Designing an antibody Fv against a GCN5-related N-acetyltransferase

The target is a GCN5-related N-acetyltransferase from Eubacteriales.

Target sequence: MQYIELYSERLLFRKFRQSDFPIVYDWLSSLENMKYRSSEPKNEKEAHDYLDWAIKCAEDNPCVNFRYAVELKDTSELIGSCELYFTDKDPAGLAWELHRNYWKQGYGTEIGNTLLRLAFDVLKLRRVIADCNTLNIGSYRIMEKIGMRREAHFVKMYQGNSALDHRWCDKYQYAILREEWLNRDI

Starting Fv, numbered sequentially along each chain: VH: EVQLVESGGGLVKPGGSLRLSCAASGFKVSSYHMSWVRQTPEKRLEWVATILIRGGRTYFPDSVQGRFTISRDNAKNSLYLQMNSLRAEDTAVYYCARDILLFVPGTWASWGQGTTVTVSS VL: DIVMTQTPLSLSVTPGQPASISCKSSQSVRYNEYSDFLNWYLQKPGQSPQLLIYLVDNRASGVPDRFSGSGSGTDFTLKISRVEAEDVGVYYCLQNYQLPLTFGGGTKVEIK

Folding the sequences together gives this model.
């Protein structure tokens, strides 16, 4: 399975490269960006390790993690990352992350729709899932806007990081089927 | 609302030149692969030119290579087809077309109404 | 150049009955195990072409579910499960596997 670049109206979805490090480190070291993660914000070495791994994902054969650096077409600014990944066969999972400066501008929805087009139009997958902390309203609102349905509420599913005082946190899981994607209106 | 409006068609003698314009609204021409497709009097569809999203790389079939040029003006949000050394077989209705956002061109979800070019002595 | 051959050249269909159109390429248009670069367009009388199906079987926005595409490699089929009056026109397949991009010759669909 070959890695491919993607496009949306405002965004380019490309391979990570080493020159992405300053911006990648800025969001990975930010507690505000990392609030709903189980891990702490990354130090410089950990961010370098992340970037090396993200670059390698696009080189794997077969590619089992379509991981993208997301940049604005107009300015070439790196604004976040996203992925379509497989744990085994099916379903695939999707995830995204935006630098905090680019929140609430419709980019999350644009990313989500682009990943679903990859999953359903190009890869012809049967089912796609995503999850988030139940308190992450922005994330699950995006899942709803791209046509996913909430299927589960997991109680005390993971331990939060220092931003959440290490408390046990709930998760929602959302899903969408290819048949639902194909029958969508606009 | 996405709209594409072609203009600049007309009657021209063999060996002549003509410039077609496509005014776009509802989107930025720089954000999509854009193409010209023509329909001959025999109702055959023929791809004529494509300009890509990034870098403005252009592609043409051999039948028009070296004679036609495709360009866009982002300030005017317009696409152009410059046609030189016109031949009788270039007689067609010319459509401006916008690709959907896929990694390859050729999936045209938005089309203009077309402008007619007639090459005749 | 990849030659795209459509059959039949024309088709006369009783309303409510199915229709099937074949498109064959002179060489494979298969991109990978998931995708073939084959699209379908409809040109209704007096109108510009419109996209119906892309990547073999994905319906374009607003296209009714009575339209479906299938096939792989060199052989592709467009099916209309129940033909309606607004389905009249000329259907074209297009390969976008390699340059030059090439269309089939068209299949005219009429109502009996």
């Amino acid at each position: 399975m070959q890695y491919i670049e993607l496009y949306s109206e405002r965004l380019l979805f490309r391979k990570f490269r080493q020159s992405d490090f300053p911006i990648v480190y800025d969001w990975l070291s930010s507690l505000e960006n990392m609030k709903y993660r189980s891990s702490e914000p990354k130090n410089e070495k950990e961010a370098h390790d992340y970037l090396d791994w993200a670059i390698k994902c696009a080189e794997d054969n077969p590619c089992v993690n379509f991981r993208y650096a997301v940049e604005l077409k107009d300015t070439s600014e790196l604004i976040g990352s996203c992925e379509l990944y497989f744990t085994d066969k099916d379903p695939a999972g999707l995830a995204w992350e935006l630098h905090r400066n680019y929140w609430k501008q419709g980019y999350g929805t644009e990313i989500g729709n682009t990943l679903l087009r990859l999953a359903f139009d190009v890869l012809k997958l049967r089912r796609v899932i995503a999850d988030c902390n139940t308190l992450n309203i922005g994330s699950y609102r995006i899942m709803e806007k791209i046509g996913m349905r909430r299927e589960a509420h997991f109680v005390k599913m993971y331990q939060g990081n220092s931003a959440l005082d290490h408390r046990w946190c709930d998760k929602y899981q959302y899903a969408i089927l290819r048949e639902e994607w194909l029958n969508r209106d606009i | 609302e996405v709209q594409l409006v072609e203009s600049g068609g007309g009657l021209v003698k063999p060996g002549g030149s003509l410039r077609l314009s496509c005014a776009a609204s509802g989107f930025k021409v720089s954000s999509y692969h854009m193409s010209w497709v023509r329909q001959t009097p025999e109702k055959r569809l023929e791809w004529v030119a494509t300009i890509l999203i990034r870098g403005g790389r252009t592609y043409f079939p051999d039948s028009v290579q070296g004679r036609f040029t495709i360009s866009r003006d982002n300030a005017k949000n317009s696409l152009y087809l410059q046609m030189n050394s016109l031949r009788a077989e270039d007689t067609a209705v010319y459509y401006c077309a916008r690709d959907i956002l896929l990694f390859v061109p050729g999936t045209w979800a938005s089309w203009g109404q077309g402008t007619t070019v007639t090459v005749s002595s | 150049d990849i030659v795209m051959t459509q059959t039949p050249l024309s088709l006369s269909v009783t309303p409510g009955q199915p229709a099937s159109i074949s498109c064959k390429s002179s060489q494979s248009v298969r991109y990978n195990e998931y995708s073939d670069f084959l699209n379908w367009y409809l040109q209704k009388p007096g109108q510009s072409p419109q996209l119906l199906i892309y990547l073999v079987d994905n319906r374009a926005s607003g296209v009714p579910d009575r339209f479906s595409g299938s096939g792989s490699g060199t052989d592709f089929t467009l099916k209309i499960s129940r033909v309606e009056a607004e389905d009249v026109g000329v259907y074209y397949c297009l390969q976008n596997y390699q340059l030059p991009l090439t269309f089939g010759g068209g299949t005219k669909v009429e109502i009996k």

All structures and binding changes here are computational predictions, not measurements.

1. Heavy-chain L101I with light-chain S35I/N58E is predicted to bind far less strongly than the starting design, which remains the parent (the best design so far). Heavy-chain L101 in CDR-H3 lies against target Y7, S8 and E9. Light-chain S35 in CDR-L1 hydrogen-bonds to the backbone of target V122, and light-chain N58 in CDR-L2 to target D121 and R178. The variant cannot be placed reliably. Isoleucine cannot replace serine's hydroxyl, and glutamate may repel target D121, but the effects are inseparable.

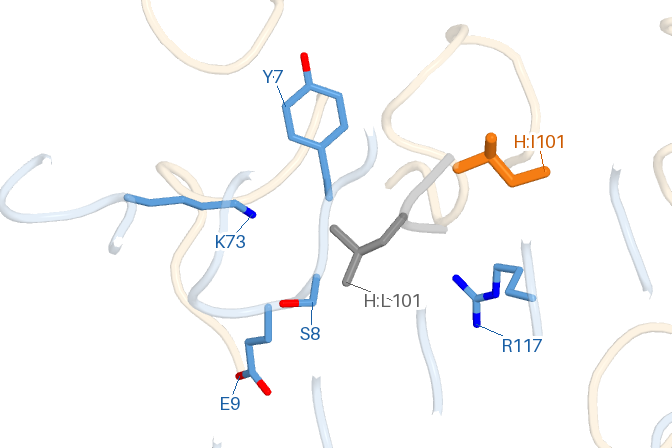
Heavy-chain L101I, laid onto the parent's pose near target Y7, S8 and E9, with the old side chain gray, the new one orange and target residues blue. These views use one predicted model apiece and draw its polar contacts as dashes; a bond that most other predictions lack is treated as absent in the text.

2. The modelled interface for light-chain Y54P/N58L is likely better than the parent's, and this variant becomes the parent. Light-chain framework residue Y54 hydrogen-bonds to D121 on a target helix, whereas proline makes no lasting contact. Light-chain L58 gives up asparagine's hydrogen bonds but still rests against target D121. Elsewhere, heavy-chain H33 meets target Y7, and heavy-chain R54 switches its salt bridge from target E5 to E71. The gain may reflect this resettling, since the mutated positions themselves lose bonds.

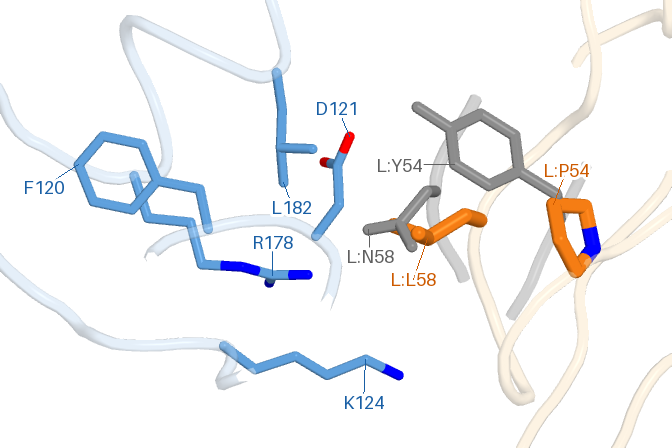
Light-chain Y54P/N58L near target D121, K124 and R178.

3. Relative to the parent, heavy-chain V104G with light-chain L58N probably binds far worse and is discarded. Heavy-chain V104 in CDR-H3 has no consistent target contact, while light-chain L58 touches target D121. No dependable pose emerges. Asparagine is compatible with the starting interface, so glycine may be loosening CDR-H3, although neither mutation is tested alone.

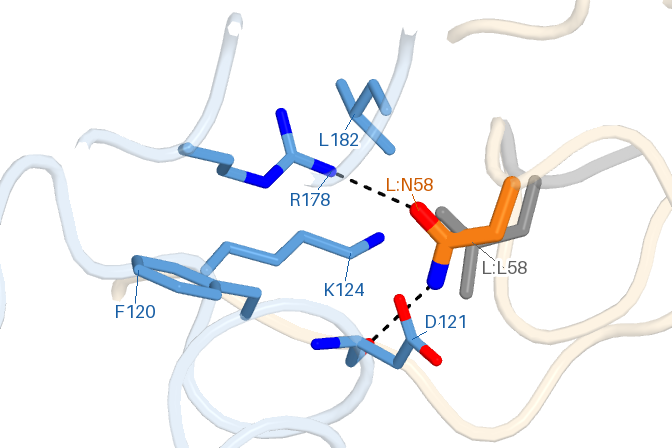
Light-chain L58N near target D121, K124 and R178.

4. What heavy-chain Y32R/F103L does, in the model, is sharply reduce binding, so the parent stays. Heavy-chain Y32 in CDR-H1 lies against target Y7. Heavy-chain F103 in CDR-H3 touches target E5 and forms a backbone hydrogen bond with it. The variant's placement is uncertain. Leucine could keep a backbone bond, so the loss of aromatic surface at either position is a plausible cause.

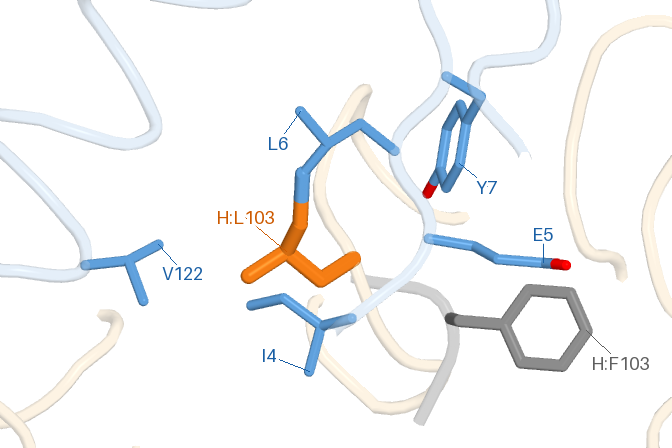
Heavy-chain F103L near target I4, E5, Y7 and V122.

5. Heavy-chain S31Y/R54Q: a better predicted binder, and the new parent. In CDR-H1, heavy-chain Y31 keeps serine's backbone hydrogen bond to target K73, adds contact with target K73 and D74, and hydrogen-bonds to the latter. In CDR-H2, heavy-chain Q54 stays against target L12 but loses arginine's bonds to target E71, L72 and S76. Heavy-chain L102 also gains a backbone hydrogen bond with target Y7. Together, the new contacts apparently outweigh a lost salt bridge.

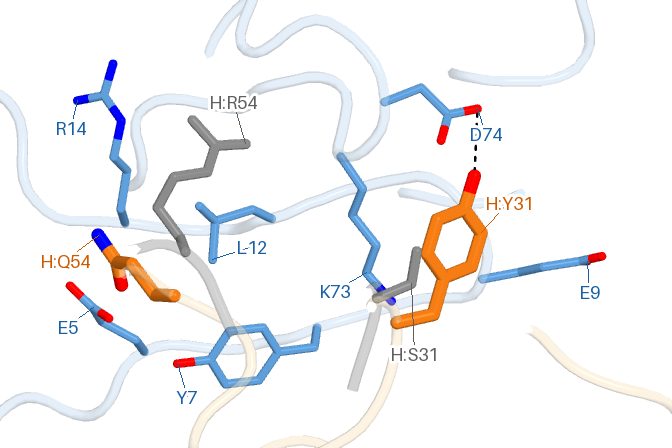
Heavy-chain S31Y/R54Q near target L12, K73 and D74.

6. Heavy-chain L52S with light-chain V29L/N32F is a large predicted loss for binding and is dropped. Heavy-chain L52 in CDR-H2 and light-chain V29 in CDR-L1 do not regularly touch the target. Light-chain N32, also in CDR-L1, meets target M1 and hydrogen-bonds to the backbone of target L123. The variant finds no convincing pose. Phenylalanine's side chain cannot hydrogen-bond, and the other mutations may disturb loop shape.

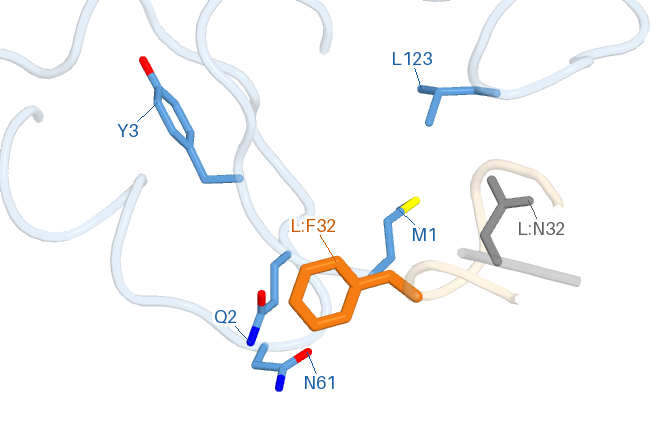
Light-chain N32F, laid onto the parent's pose near target M1 and L123.

7. When heavy-chain F103I with light-chain L58V is assessed, it is predicted to bind far less strongly than the parent, which is kept. Heavy-chain F103 now lies against hydrophobic target I4 and V122, and light-chain L58 against target D121. The variant's position is unresolved. Both replacements are smaller and branch close to the backbone, so they may preserve hydrophobicity without reaching the same surfaces.

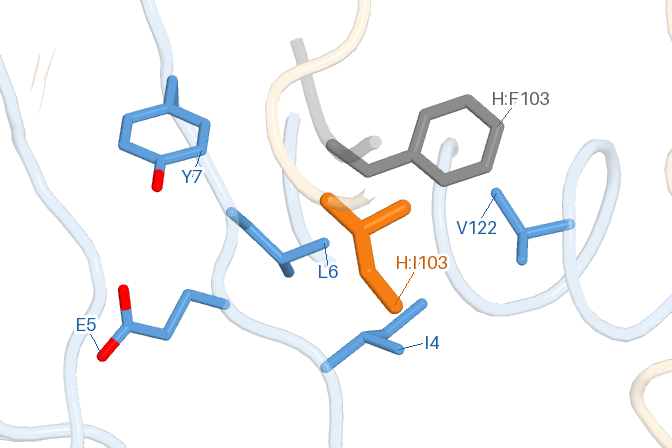
Heavy-chain F103I, laid onto the parent's pose near target I4 and V122.

8. The modelled interface for heavy-chain Y31I with light-chain Y31D is likely far worse than that of the parent, which stands. Heavy-chain Y31 engages target K73 and D74. Light-chain Y31 in CDR-L1 covers target M1, Q2, I4, V122 and L123 and hydrogen-bonds to the backbone of target Q2. No trustworthy pose results. A short, charged aspartate seems ill suited to this mostly hydrophobic patch, while isoleucine lacks a hydroxyl for target D74.

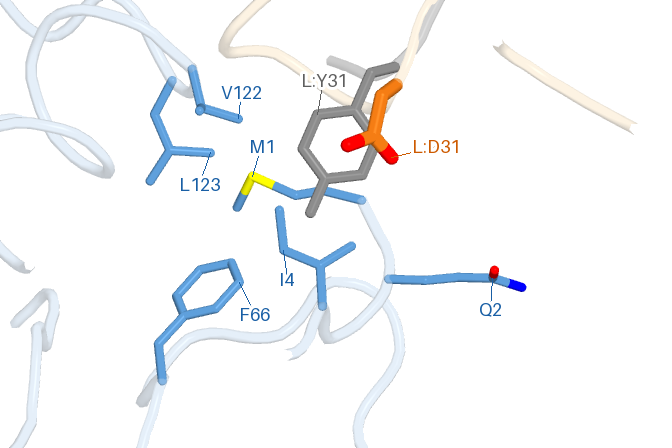
Light-chain Y31D, laid onto the parent's pose near target M1, Q2, I4 and L123.

9. Relative to the parent, heavy-chain Y31V with light-chain L55F/L58P probably binds far worse and is set aside. Heavy-chain Y31 reaches target K73 and D74. In CDR-L2, light-chain L55 touches target V122 and bonds through its backbone to target K124, while light-chain L58 meets target D121. The variant cannot be positioned with confidence. Valine shortens the heavy-chain's reach, and a bulky ring plus a proline could distort CDR-L2.

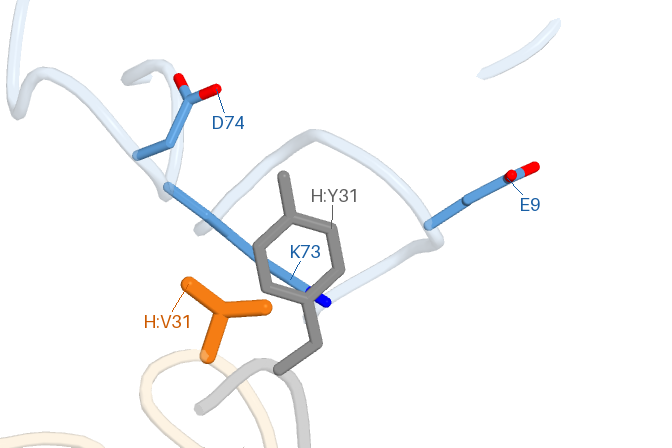
Heavy-chain Y31V near target E9, K73 and D74.

10. What heavy-chain Y31S/L101K with light-chain P54Y is predicted to do is boost binding, and it becomes the parent. Heavy-chain S31 gives up tyrosine's contacts with target K73 and D74, and light-chain position 54 remains without a steady partner. Heavy-chain L101 only grazes target R117, whereas lysine lies against target Y7, perhaps using its long hydrocarbon stem. Heavy-chain F103 gains target L6, Y7 and T114, settling between strand and helix. This fuller fit may offset the loss of heavy-chain K28's salt bridge to target D74 and heavy-chain L102's backbone bond to target Y7.

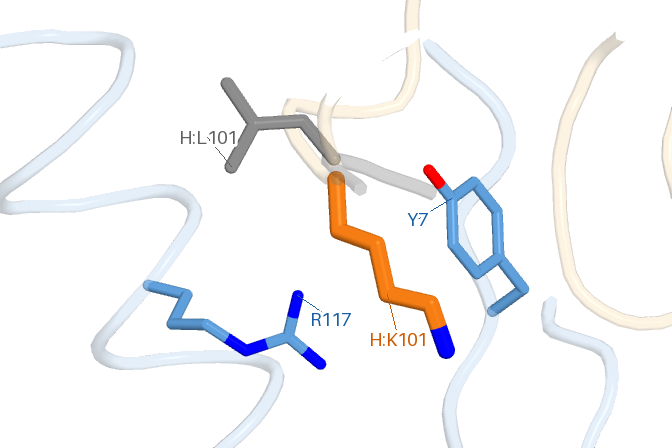
Heavy-chain L101K near target Y7 and R117.

11. Heavy-chain K101L with light-chain Y31A/N32R: a far worse predicted binder, leaving the parent unchanged. Heavy-chain position 101 moves from target Y7 to S8, E9 and the vicinity of R117. Light-chain A31 and R32 lose the hold of tyrosine and asparagine on target M1, Q2, I4 and L123, including the hydrogen bonds to the target backbone. The pose shifts, and heavy-chain F103 leaves target L6 and Y7. Both the CDR-L1 and CDR-H3 anchors appear weakened.

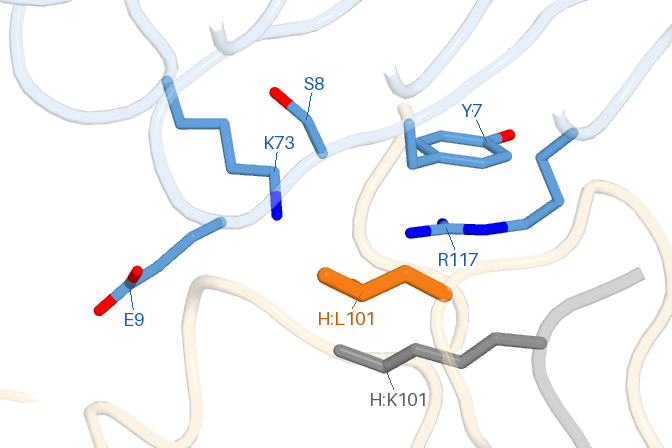
Heavy-chain K101L near target Y7, S8, E9 and R117.

12. Heavy-chain Q54F/K101F with light-chain Y34N is a predicted loss for binding and is not kept. Heavy-chain F54 extends from target L12 to E5, L6 and Y7, and heavy-chain F101 adds target S8, E9 and a backbone bond to R117. In CDR-L1, however, light-chain N34 retains only target K124, losing tyrosine's contact with target L125 and hydrogen bond to target D90. The added aromatic surface apparently fails to compensate.

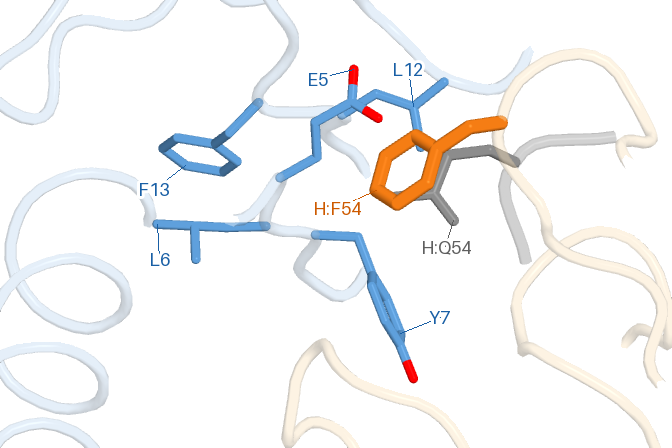
Heavy-chain Q54F near target E5, L6, Y7 and L12.

13. Heavy-chain I53L with light-chain N32M/Y34R is expected to bind far less strongly than the parent, which is retained. Heavy-chain position 53 in CDR-H2 touches target Y7 either way. Light-chain M32 leaves target M1 and L123 for F66, losing the backbone hydrogen bond. Light-chain R34 trades tyrosine's bond to target D90 for one to the backbone of target K89, and lies against target F86, L123 and L125. Those hydrophobic neighbours may accommodate its charge poorly.

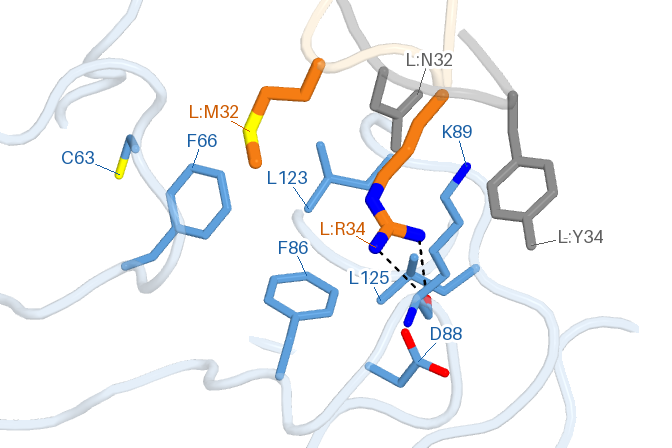
Light-chain N32M/Y34R near target F66, F86, K89, L123 and L125.

14. The modelled interface for heavy-chain L102F with light-chain N32W is likely worse than the parent's, so neither mutation carries forward. Heavy-chain F102 in CDR-H3 keeps target V122 and adds L6, R117 and a backbone bond with Y7. Light-chain W32 keeps target M1 and the bond to L123 while adding F86 and L125. Yet heavy-chain F103 loses target L6, Y7 and T114, suggesting that the neighbouring ring displaces it. Heavy-chain K101 also approaches the like-charged target K73.

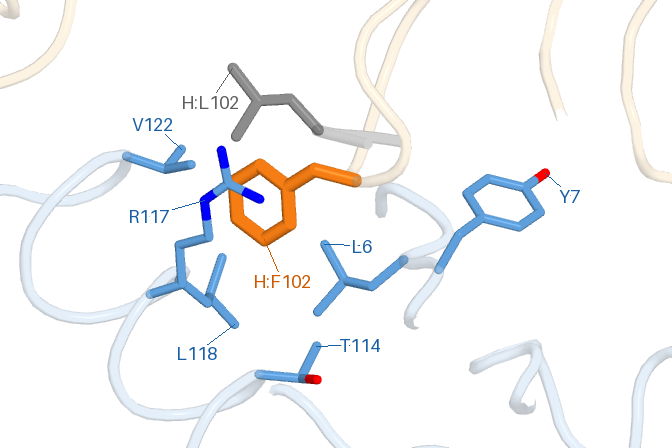
Heavy-chain L102F near target L6, Y7, R117 and V122, with the parent laid onto the new pose.

15. Relative to the parent, heavy-chain F103K with light-chain Y31Q probably binds far worse and is discarded. Heavy-chain F103 nestles among target L6, Y7, T114, R117, L118 and V122, while light-chain Y31 covers target M1, Q2, I4 and L123. The variant has no credible pose. Lysine would bring a charge into a largely hydrophobic site beside target R117, and glutamine lacks tyrosine's broad face.

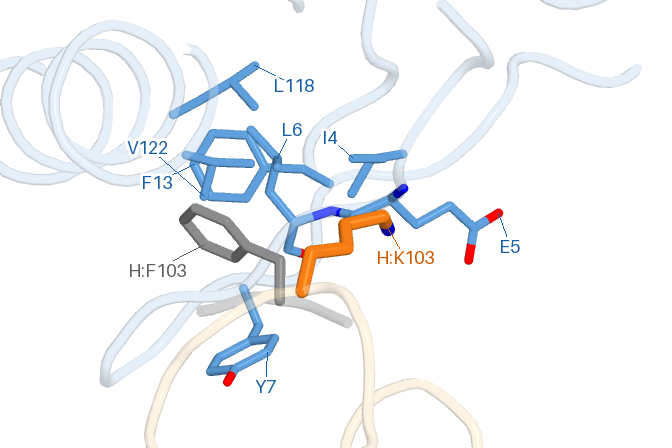
Heavy-chain F103K, laid onto the parent's pose near target L6, Y7, L118 and V122.

The best design overall is variant 10, which has a confidently modelled interface and is predicted to bind far better than the start. After reversions, it differs only by heavy-chain R54Q/L101K and light-chain N58L.

Final sequence: VH: EVQLVESGGGLVKPGGSLRLSCAASGFKVSSYHMSWVRQTPEKRLEWVATILIQGGRTYFPDSVQGRFTISRDNAKNSLYLQMNSLRAEDTAVYYCARDIKLFVPGTWASWGQGTTVTVSS VL: DIVMTQTPLSLSVTPGQPASISCKSSQSVRYNEYSDFLNWYLQKPGQSPQLLIYLVDLRASGVPDRFSGSGSGTDFTLKISRVEAEDVGVYYCLQNYQLPLTFGGGTKVEIK

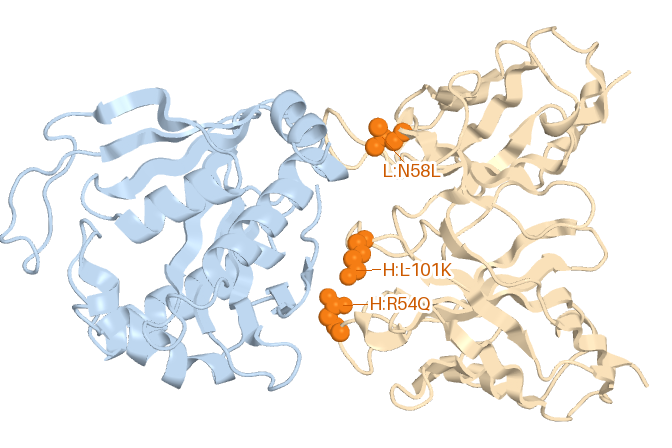
The final complex, with the target pale blue, the binder pale orange and side chains that differ from the start as orange spheres.

The predictions favor two aromatic anchors: heavy-chain F103 between the target's L6/Y7 strand and its T114 to V122 helix, and light-chain Y31 across target M1, Q2, I4 and L123. Beside the latter, they favor a small polar light-chain N32 and S35 bonding to the target backbone at L123 and V122, and light-chain Y34 reaching target D90 with its hydroxyl. The favored design also places heavy-chain K101 along target Y7, neutral heavy-chain Q54 against target L12, and hydrophobic light-chain L58 against target K124. Salt bridges join heavy-chain R57 to target E5, light-chain E33 to target K89, and light-chain D57 to target K124.

The predictions disfavor smaller or charged replacements for either anchor, and extra bulk next to them, even when it adds contacts. Because every variant combines mutations, these preferences are inferences from recurring patterns, not isolated effects.